Engineer: Our target is a DUF1311 domain-containing protein from Sphingomonadaceae: MIVLIIAAATAAANPVCDDRGGDLPSAECWSRAFRSADVELNAVWPKVRAAARDADKYFKPTPRRDKPSAENDLLKAQRTWLAWRDAECAARSDWAQGGSLQNVIVSQCAHDLTRARIDQLQQLFKDFTEP

The starting binder is a nanobody, numbered sequentially along its chain: QVQLQESGGGLVQPGGSLRLSCTASESIFIIGRMGWYRQISGKERELVARIGIRYGKTDYSDSVKGRFTITRDNTKNTVYLQMNSLKRGDTAVYYCNARVVEGWEISEIWGQGTQVTVSS

The two are predicted to dock like this:
């Protein structure tokens, strides 16, 4: 008999919102957290777009190249990501539809996905400084 | 603040070689790229070569392709410019440059410059 001892890996960071006060306060907290993340996303987006545009100056395009520009690809990615985020969070919350918990799940999902996108955009921003 | 220390300039005959070095004072993790520009007397500063620090992508001006090679040593925070087959037209002040990225800000840092003179 092999006994596998798996140490519990992770204390998560303190959660952004406390869920002890019920669904309405949790939904309100997550909605504020999402709006704050959305404000940050909108503040950093022009910087990432400008970095992509600057990187495009160093690629050697030809009139016949099929390759799209970094700025155009980034813009398409962001538009499709936004649509995906909203659809994903709707899908994630559907098991709780008809109850107040659905609003908690939607708002937390939107916050978490927006935070993750900001991190991805930070990495792209760094990468665009390389060319 | 990142500072750049250049070395390796000097006087050389046509056809000769020199190796320039540029060392960053800070961890290379905040540097996106490093490279060399030169200012030929009476002309504006122009790109010579640059290298991305994380992925090693290089870019060369047409005037130096095949003669100059830029390399990096990330463990020493240093880039090197190997200059072979030097011509009188390569005479210039060579400046090291680094693009530094912190958070959402980009800044450009320049070395003091080093003279390269190709003369018989």
């Amino acid at each position: 008999m092999i006994v596998l001892i798996i140490a519990a890996a992770t204390a998560a960071a303190n959660p952004v919102c406390d869920d002890r006060g019920g669904d309405l306060p949790s939904a309100e907290c997550w909605s504020r957290a999402f709006r704050s993340a959305d404000v940050e996303l909108n503040a950093v987006w022009p910087k990432v777009r400008a970095a992509a545009r600057d990187a495009d100056k160093y690629f050697k395009p030809t009139p016949r190249r099929d390759k799209p520009s970094a700025e155009n690809d980034l813009l398409k990615a962001q538009r499709t990501w936004l649509a995906w985020r909203d659809a994903e969070c709707a899908a994630r919350s559907d098991w709780a539809q008809g109850g107040s918990l659905q609003n908690v799940i939607v708002s937390q999902c939107a916050h978490d996905l927006t935070r993750a996108r900001i991190d991805q955009l930070q990495q792209l921003f760094k990468d665009f400084t390389e060319p | 603040q990142v500072q750049l220390q250049e070395s390796g300039g000097g006087l050389v005959q046509p056809g000769g070689s020199l190796r320039l070095s540029c060392t960053a004072s800070e961890s290379i993790f905040i540097i996106g790229r490093m490279g060399w520009y030169r200012q030929i007397s009476g002309k504006e500063r122009e790109l010579v070569a640059r290298i991305g620090i994380r992925y090693g992508k290089t870019d060369y001006s047409d005037s130096v392709k095949g003669r100059f090679t830029i390399t990096r040593d990330n463990t020493k925070n240093t880039v090197y410019l190997q200059m072979n087959s030097l011509k009188r037209g390569d005479t210039a002040v060579y400046y090291c440059n680094a693009r530094v990225v912190e958070g959402w800000e980009i800044s450009e840092i320049w070395g003091q410059g080093t003279q390269v003179t190709v003369s018989s």

How does it sit?

Analyst: All structures and outcomes here are predictions, with no measured affinities behind them. The binder's CDR3 lies against the target's helices, with Trp104 packed among target Val44, Val48, Leu121, Gln122 and Phe125. Binder Arg99 and Glu105 form salt bridges with target Asp54 and Lys47. CDR1 and CDR2 hold the target's C-terminal end, around Glu130 and Pro131.

Engineer: What does I30Y do in CDR1?

Analyst: It is predicted to improve binding. Ile30 has no steady contact, whereas tyrosine packs on target Lys126, probably because a broad ring suits lysine's long hydrocarbon stem. This variant becomes the template, the design that further changes build on.

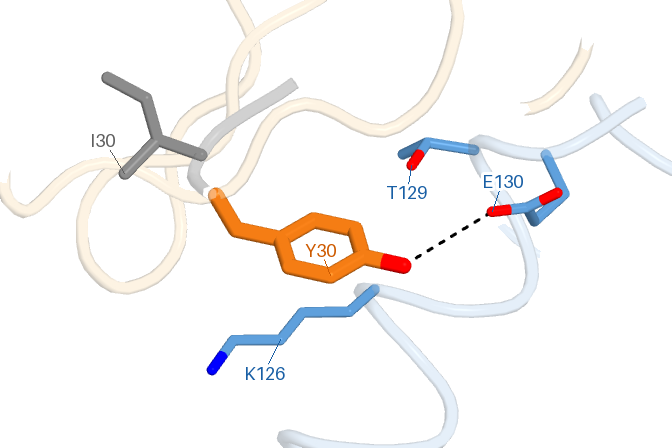
I30Y, with the old side chain gray, the new one orange, and target Lys126, Thr129 and Glu130 blue. Here and below, any dashes link polar atoms that lie close in one sampled model; the text goes by what most predictions agree on, which may be fewer bonds.

Engineer: And K57V/R99K, in CDR2 and CDR3?

Analyst: The pair is predicted to stabilize the complex, and both changes carry forward. Position 57 makes no lasting contact either way, while Lys99 keeps arginine's salt bridge to target Asp54 and packing on Thr129. The contacts don't explain the gain or show which change supplies it.

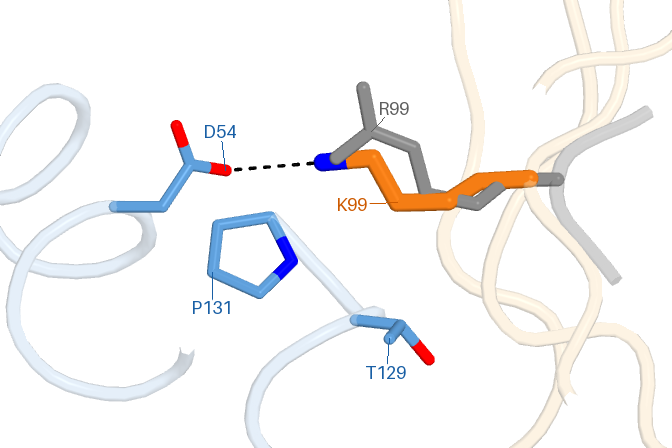
R99K beside target Asp54, Thr129 and Pro131.

Engineer: What about G103L in CDR3?

Analyst: Leucine is predicted to impair binding, so Gly103 stays. The backbone hydrogen bond to target Gln122 survives, but binder Ile53 loses its bond to target Glu130. Glycine may allow a loop shape that leucine strains.

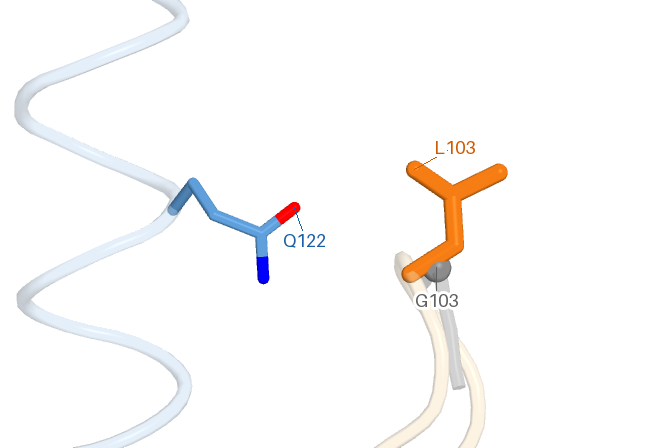
G103L beside target Gln122.

Engineer: How does Y30I/G32A fare in CDR1?

Analyst: It is predicted to destabilize the complex severely. Ile30 only grazes target Lys126, while Ala32 presses on target Thr129 and Glu130, which glycine just brushes. Despite new contacts elsewhere, binder Ile53 and Tyr55 lose their backbone bonds to Glu130, and binder Arg50 leaves target Tyr58. The added methyl may displace the target's end, though losing tyrosine probably costs too.

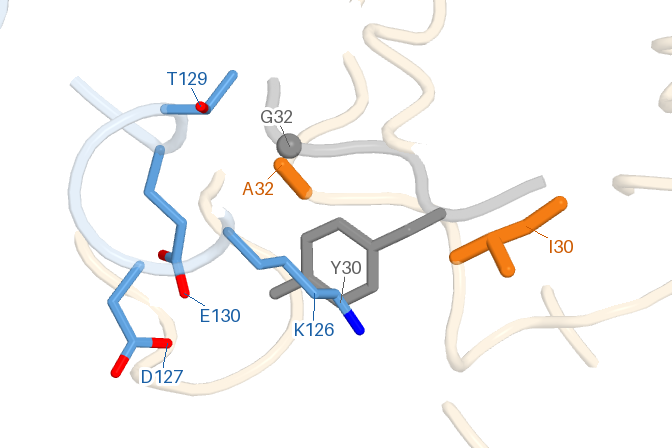
Y30I/G32A with target Lys126, Asp127, Thr129 and Glu130.

Engineer: What happens with R54T in CDR2?

Analyst: Binding is predicted to stay about the same, and the template stands. Threonine gives up the salt bridge to target Asp127 but keeps the backbone bond to Glu130. That bridge seems dispensable, perhaps because water competes for the charges.

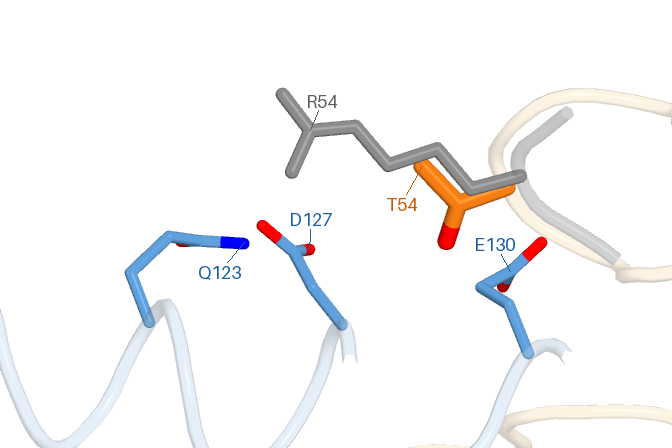
R54T near target Gln123, Asp127 and Glu130.

Engineer: And I28S/R54K, in CDR1 and CDR2?

Analyst: This variant is predicted to improve binding and becomes the template. Position 28 makes no steady contact before or after, and Lys54 retains arginine's links to target Asp127 and Glu130. Binder Gly56 replaces Ile53 as a backbone partner of Glu130. Those similar contacts leave the gain unexplained, and neither change can be credited alone.

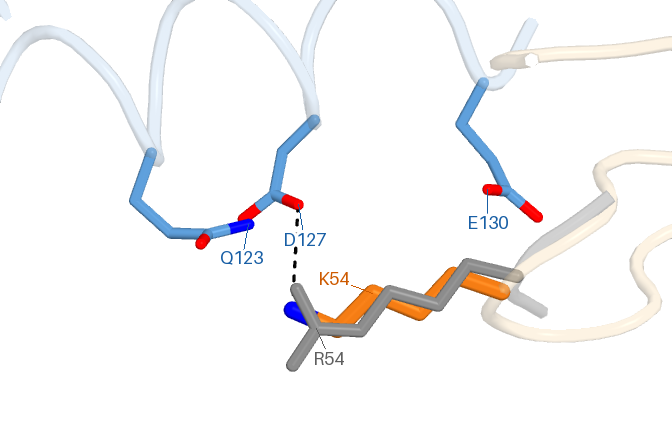
R54K near target Gln123, Asp127 and Glu130.

Engineer: What comes of G52Y/V101T, in CDR2 and CDR3?

Analyst: The pair is predicted to impair binding greatly, and no reliable pose emerges. In the template, Gly52 skims target Glu130, while Val101 packs on target Phe125, Lys126 and Thr129. A ring might crowd the first site, or a hydroxyl might suit the second poorly.

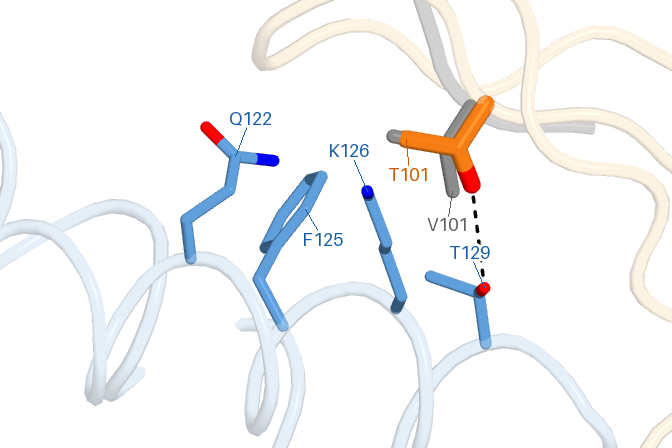
V101T with target Gln122, Phe125, Lys126 and Thr129.

Engineer: How about K54M/G103A?

Analyst: Together they are predicted to destabilize the complex. Met54 loses the bridge to target Asp127, both positions keep their backbone bonds, and binder Ile53 takes over from Gly56 at target Glu130. Since threonine loses that bridge harmlessly and leucine at 103 hurts, I suspect Ala103, though it isn't isolated.

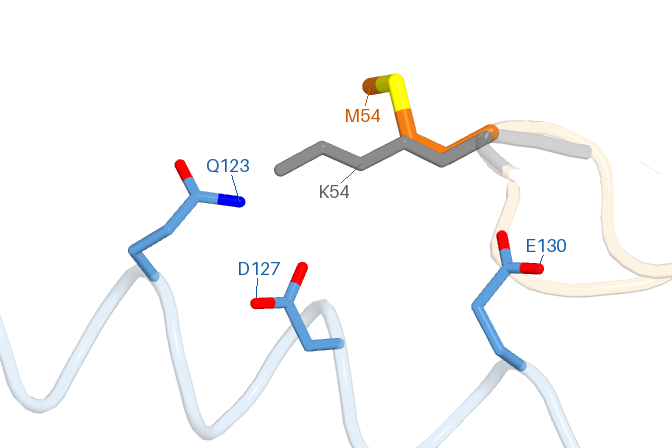
K54M near target Gln123, Asp127 and Glu130.

Engineer: What does G32W/V101Q give?

Analyst: It is predicted to impair binding sharply, leaving the binder's placement uncertain. Tryptophan adds bulk where glycine sits close to target Thr129 and Glu130. Glutamine puts a longer, polar group where valine packs on target Phe125. Either could be responsible.

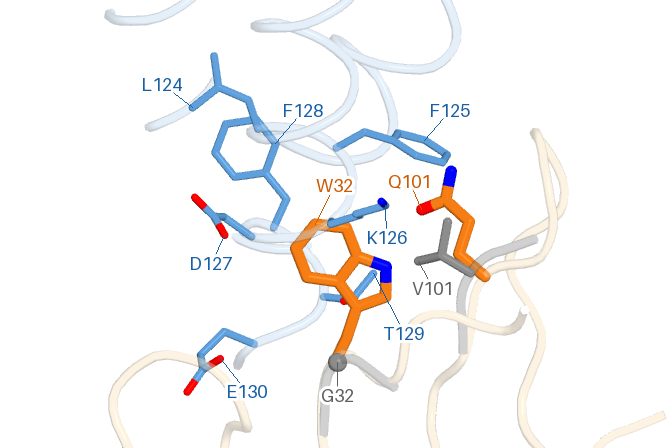
G32W/V101Q laid onto the template's pose, with target Phe125, Lys126, Thr129 and Glu130.

Engineer: And Y30I/Y55F, in CDR1 and CDR2?

Analyst: These changes are predicted to destabilize the complex markedly. Ile30 loses the packing on target Lys126, and Phe55 moves from target Glu130 to Pro131. Binder residues 54 to 56 all lose their backbone bonds to Glu130, and binder Arg50 leaves target Tyr58. Tyr55's hydroxyl may help seat the loop, but its effect is mixed with the loss of Tyr30.

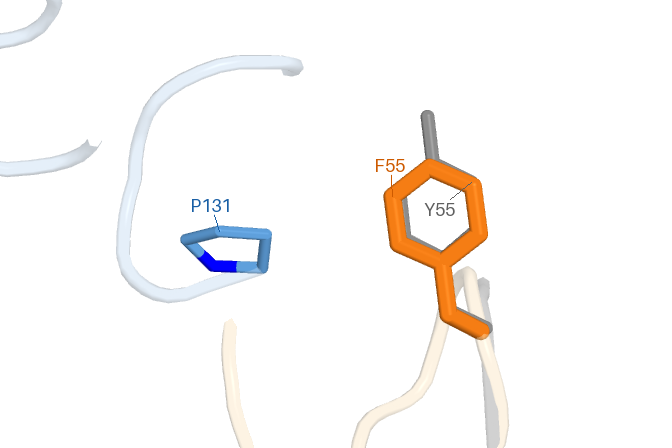
Y55F beside target Pro131, with the old binder laid onto the new pose.

Engineer: What about Y30A/G32Y?

Analyst: That combination is predicted to impair binding severely, with no trustworthy pose. Alanine removes the ring that rests on target Lys126, and a ring at 32 probably lacks room beside target Thr129 and Glu130.

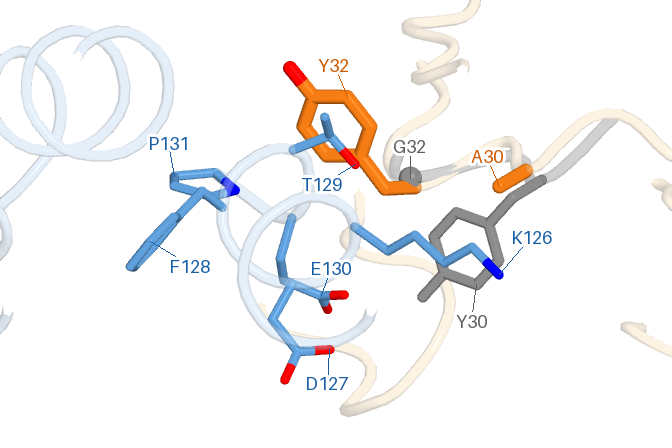
Y30A/G32Y laid onto the template's pose, with target Lys126, Thr129, Glu130 and Pro131.

Engineer: How does R33Y/G52Y do, in CDR1 and CDR2?

Analyst: It is predicted to destabilize the complex greatly, and the docking is unresolved. The template's Arg33 packs on target Pro131 and hydrogen-bonds to its backbone. Tyrosine may not reproduce that grip, and Tyr52 may again crowd target Glu130.

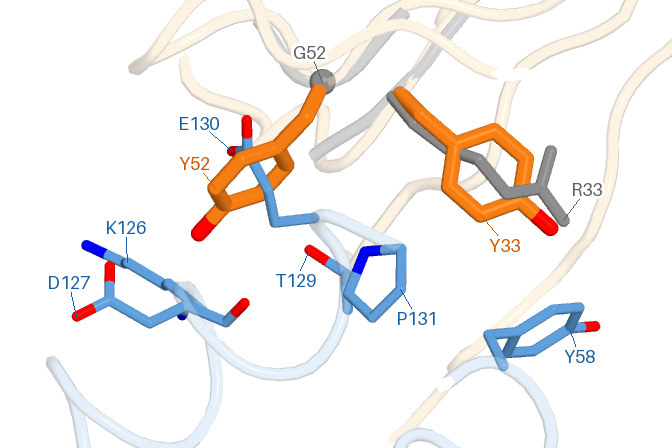
R33Y/G52Y laid onto the template's pose, with target Tyr58, Thr129, Glu130 and Pro131.

Engineer: And Y55R/G103L?

Analyst: The variant is predicted to impair binding heavily and finds no dependable pose. Arginine could in principle pair with target Glu130, but it removes the ring that packs there. Leu103 is already unfavorable alone, so arginine's share is unclear.

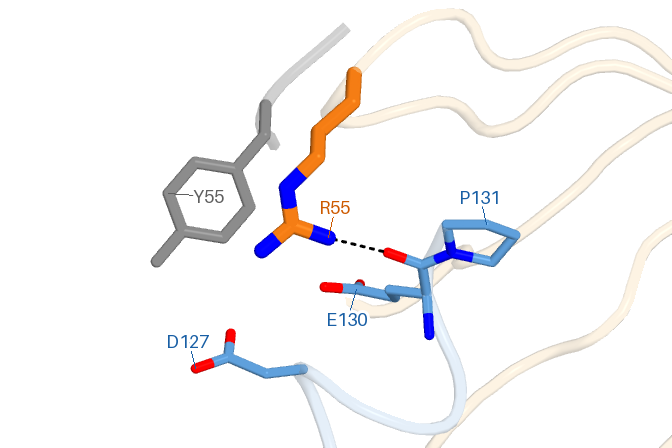
Y55R near target Asp127, Glu130 and Pro131.

Engineer: What does Y30H/D59Y do, in CDR1 and CDR2?

Analyst: It is predicted to leave binding essentially unchanged, so the template stays. His30 still packs on target Lys126, suggesting that another flat ring can serve. Tyr59 loses aspartate's salt bridge to target Lys60, and binder Ile53 replaces Gly56 at target Glu130. That bridge looks optional, unless the changes offset each other.

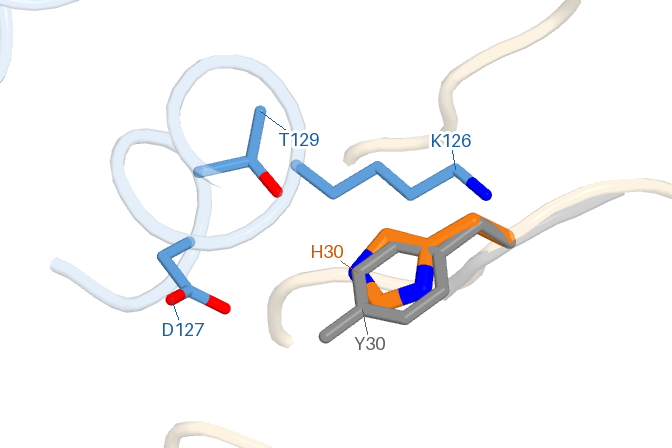
Y30H with target Lys126, Asp127 and Thr129.

Engineer: How about K99F in CDR3?

Analyst: Phenylalanine is predicted to destabilize the complex. It loses the salt bridge to target Asp54 and hardly reaches Thr129, which binder Val101 also stops packing against. Binder Arg33 gains contacts with target Tyr58 and Thr129, apparently too little to compensate. The site seems to prefer a flexible, positive side chain.

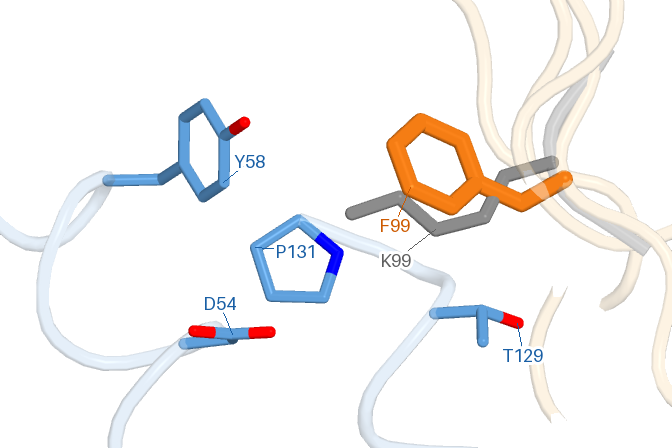
K99F with target Asp54, Tyr58, Thr129 and Pro131.

Engineer: And Y30G/G52T?

Analyst: This pair is predicted to impair binding drastically, with no convincing pose. Gly30 has no side chain to lay on target Lys126, and branched threonine may crowd target Glu130. Their effects can't be separated.

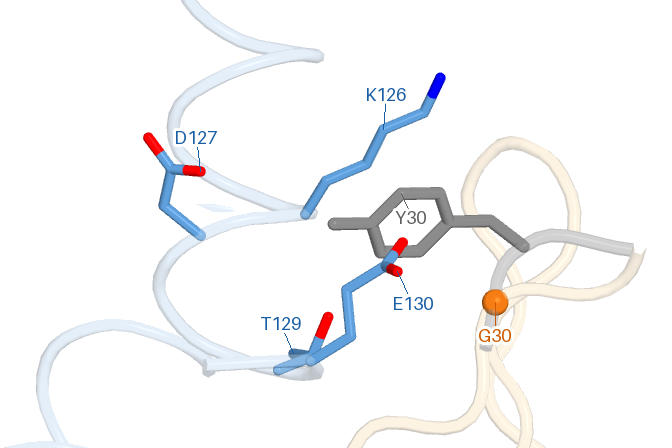
Y30G near target Lys126, Asp127, Thr129 and Glu130.

Engineer: Which design is best overall?

Analyst: The one carrying I28S/I30Y/R54K/K57V/R99K, which has a confidently modelled interface and is predicted to improve binding greatly over the start.

Its sequence is: QVQLQESGGGLVQPGGSLRLSCTASESSFYIGRMGWYRQISGKERELVARIGIKYGVTDYSDSVKGRFTITRDNTKNTVYLQMNSLKRGDTAVYYCNAKVVEGWEISEIWGQGTQVTVSS

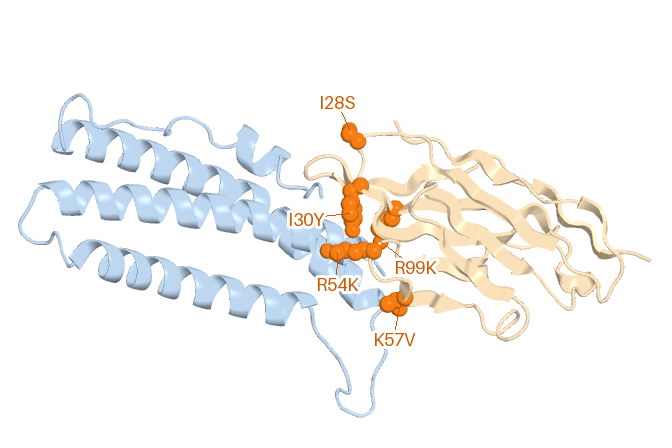
The whole final complex, with the target pale blue, the binder pale orange and side chains that differ from the start as orange spheres.

Engineer: So what does this target want from a binder?

Analyst: The predictions favor a flat ring at binder position 30 against target Lys126, and lysine or arginine at 99 facing target Asp54. They favor keeping CDR2's backbone bonds to target Glu130, with Tyr55 packed there and Arg33 on target Pro131. In CDR3, Val101, Trp104 and Ile106 supply nonpolar packing around target Phe125, and Glu105 pairs with target Lys47, although 104 to 106 are never varied. The salt bridges from binder positions 54 and 59 appear less important.

The predictions argue against replacing Gly103 or putting phenylalanine at 99. They also disfavor adding side chains at Gly32 or Gly52, placing polar ones at 101, and replacing Arg33 or Tyr55, though that evidence comes only from paired changes.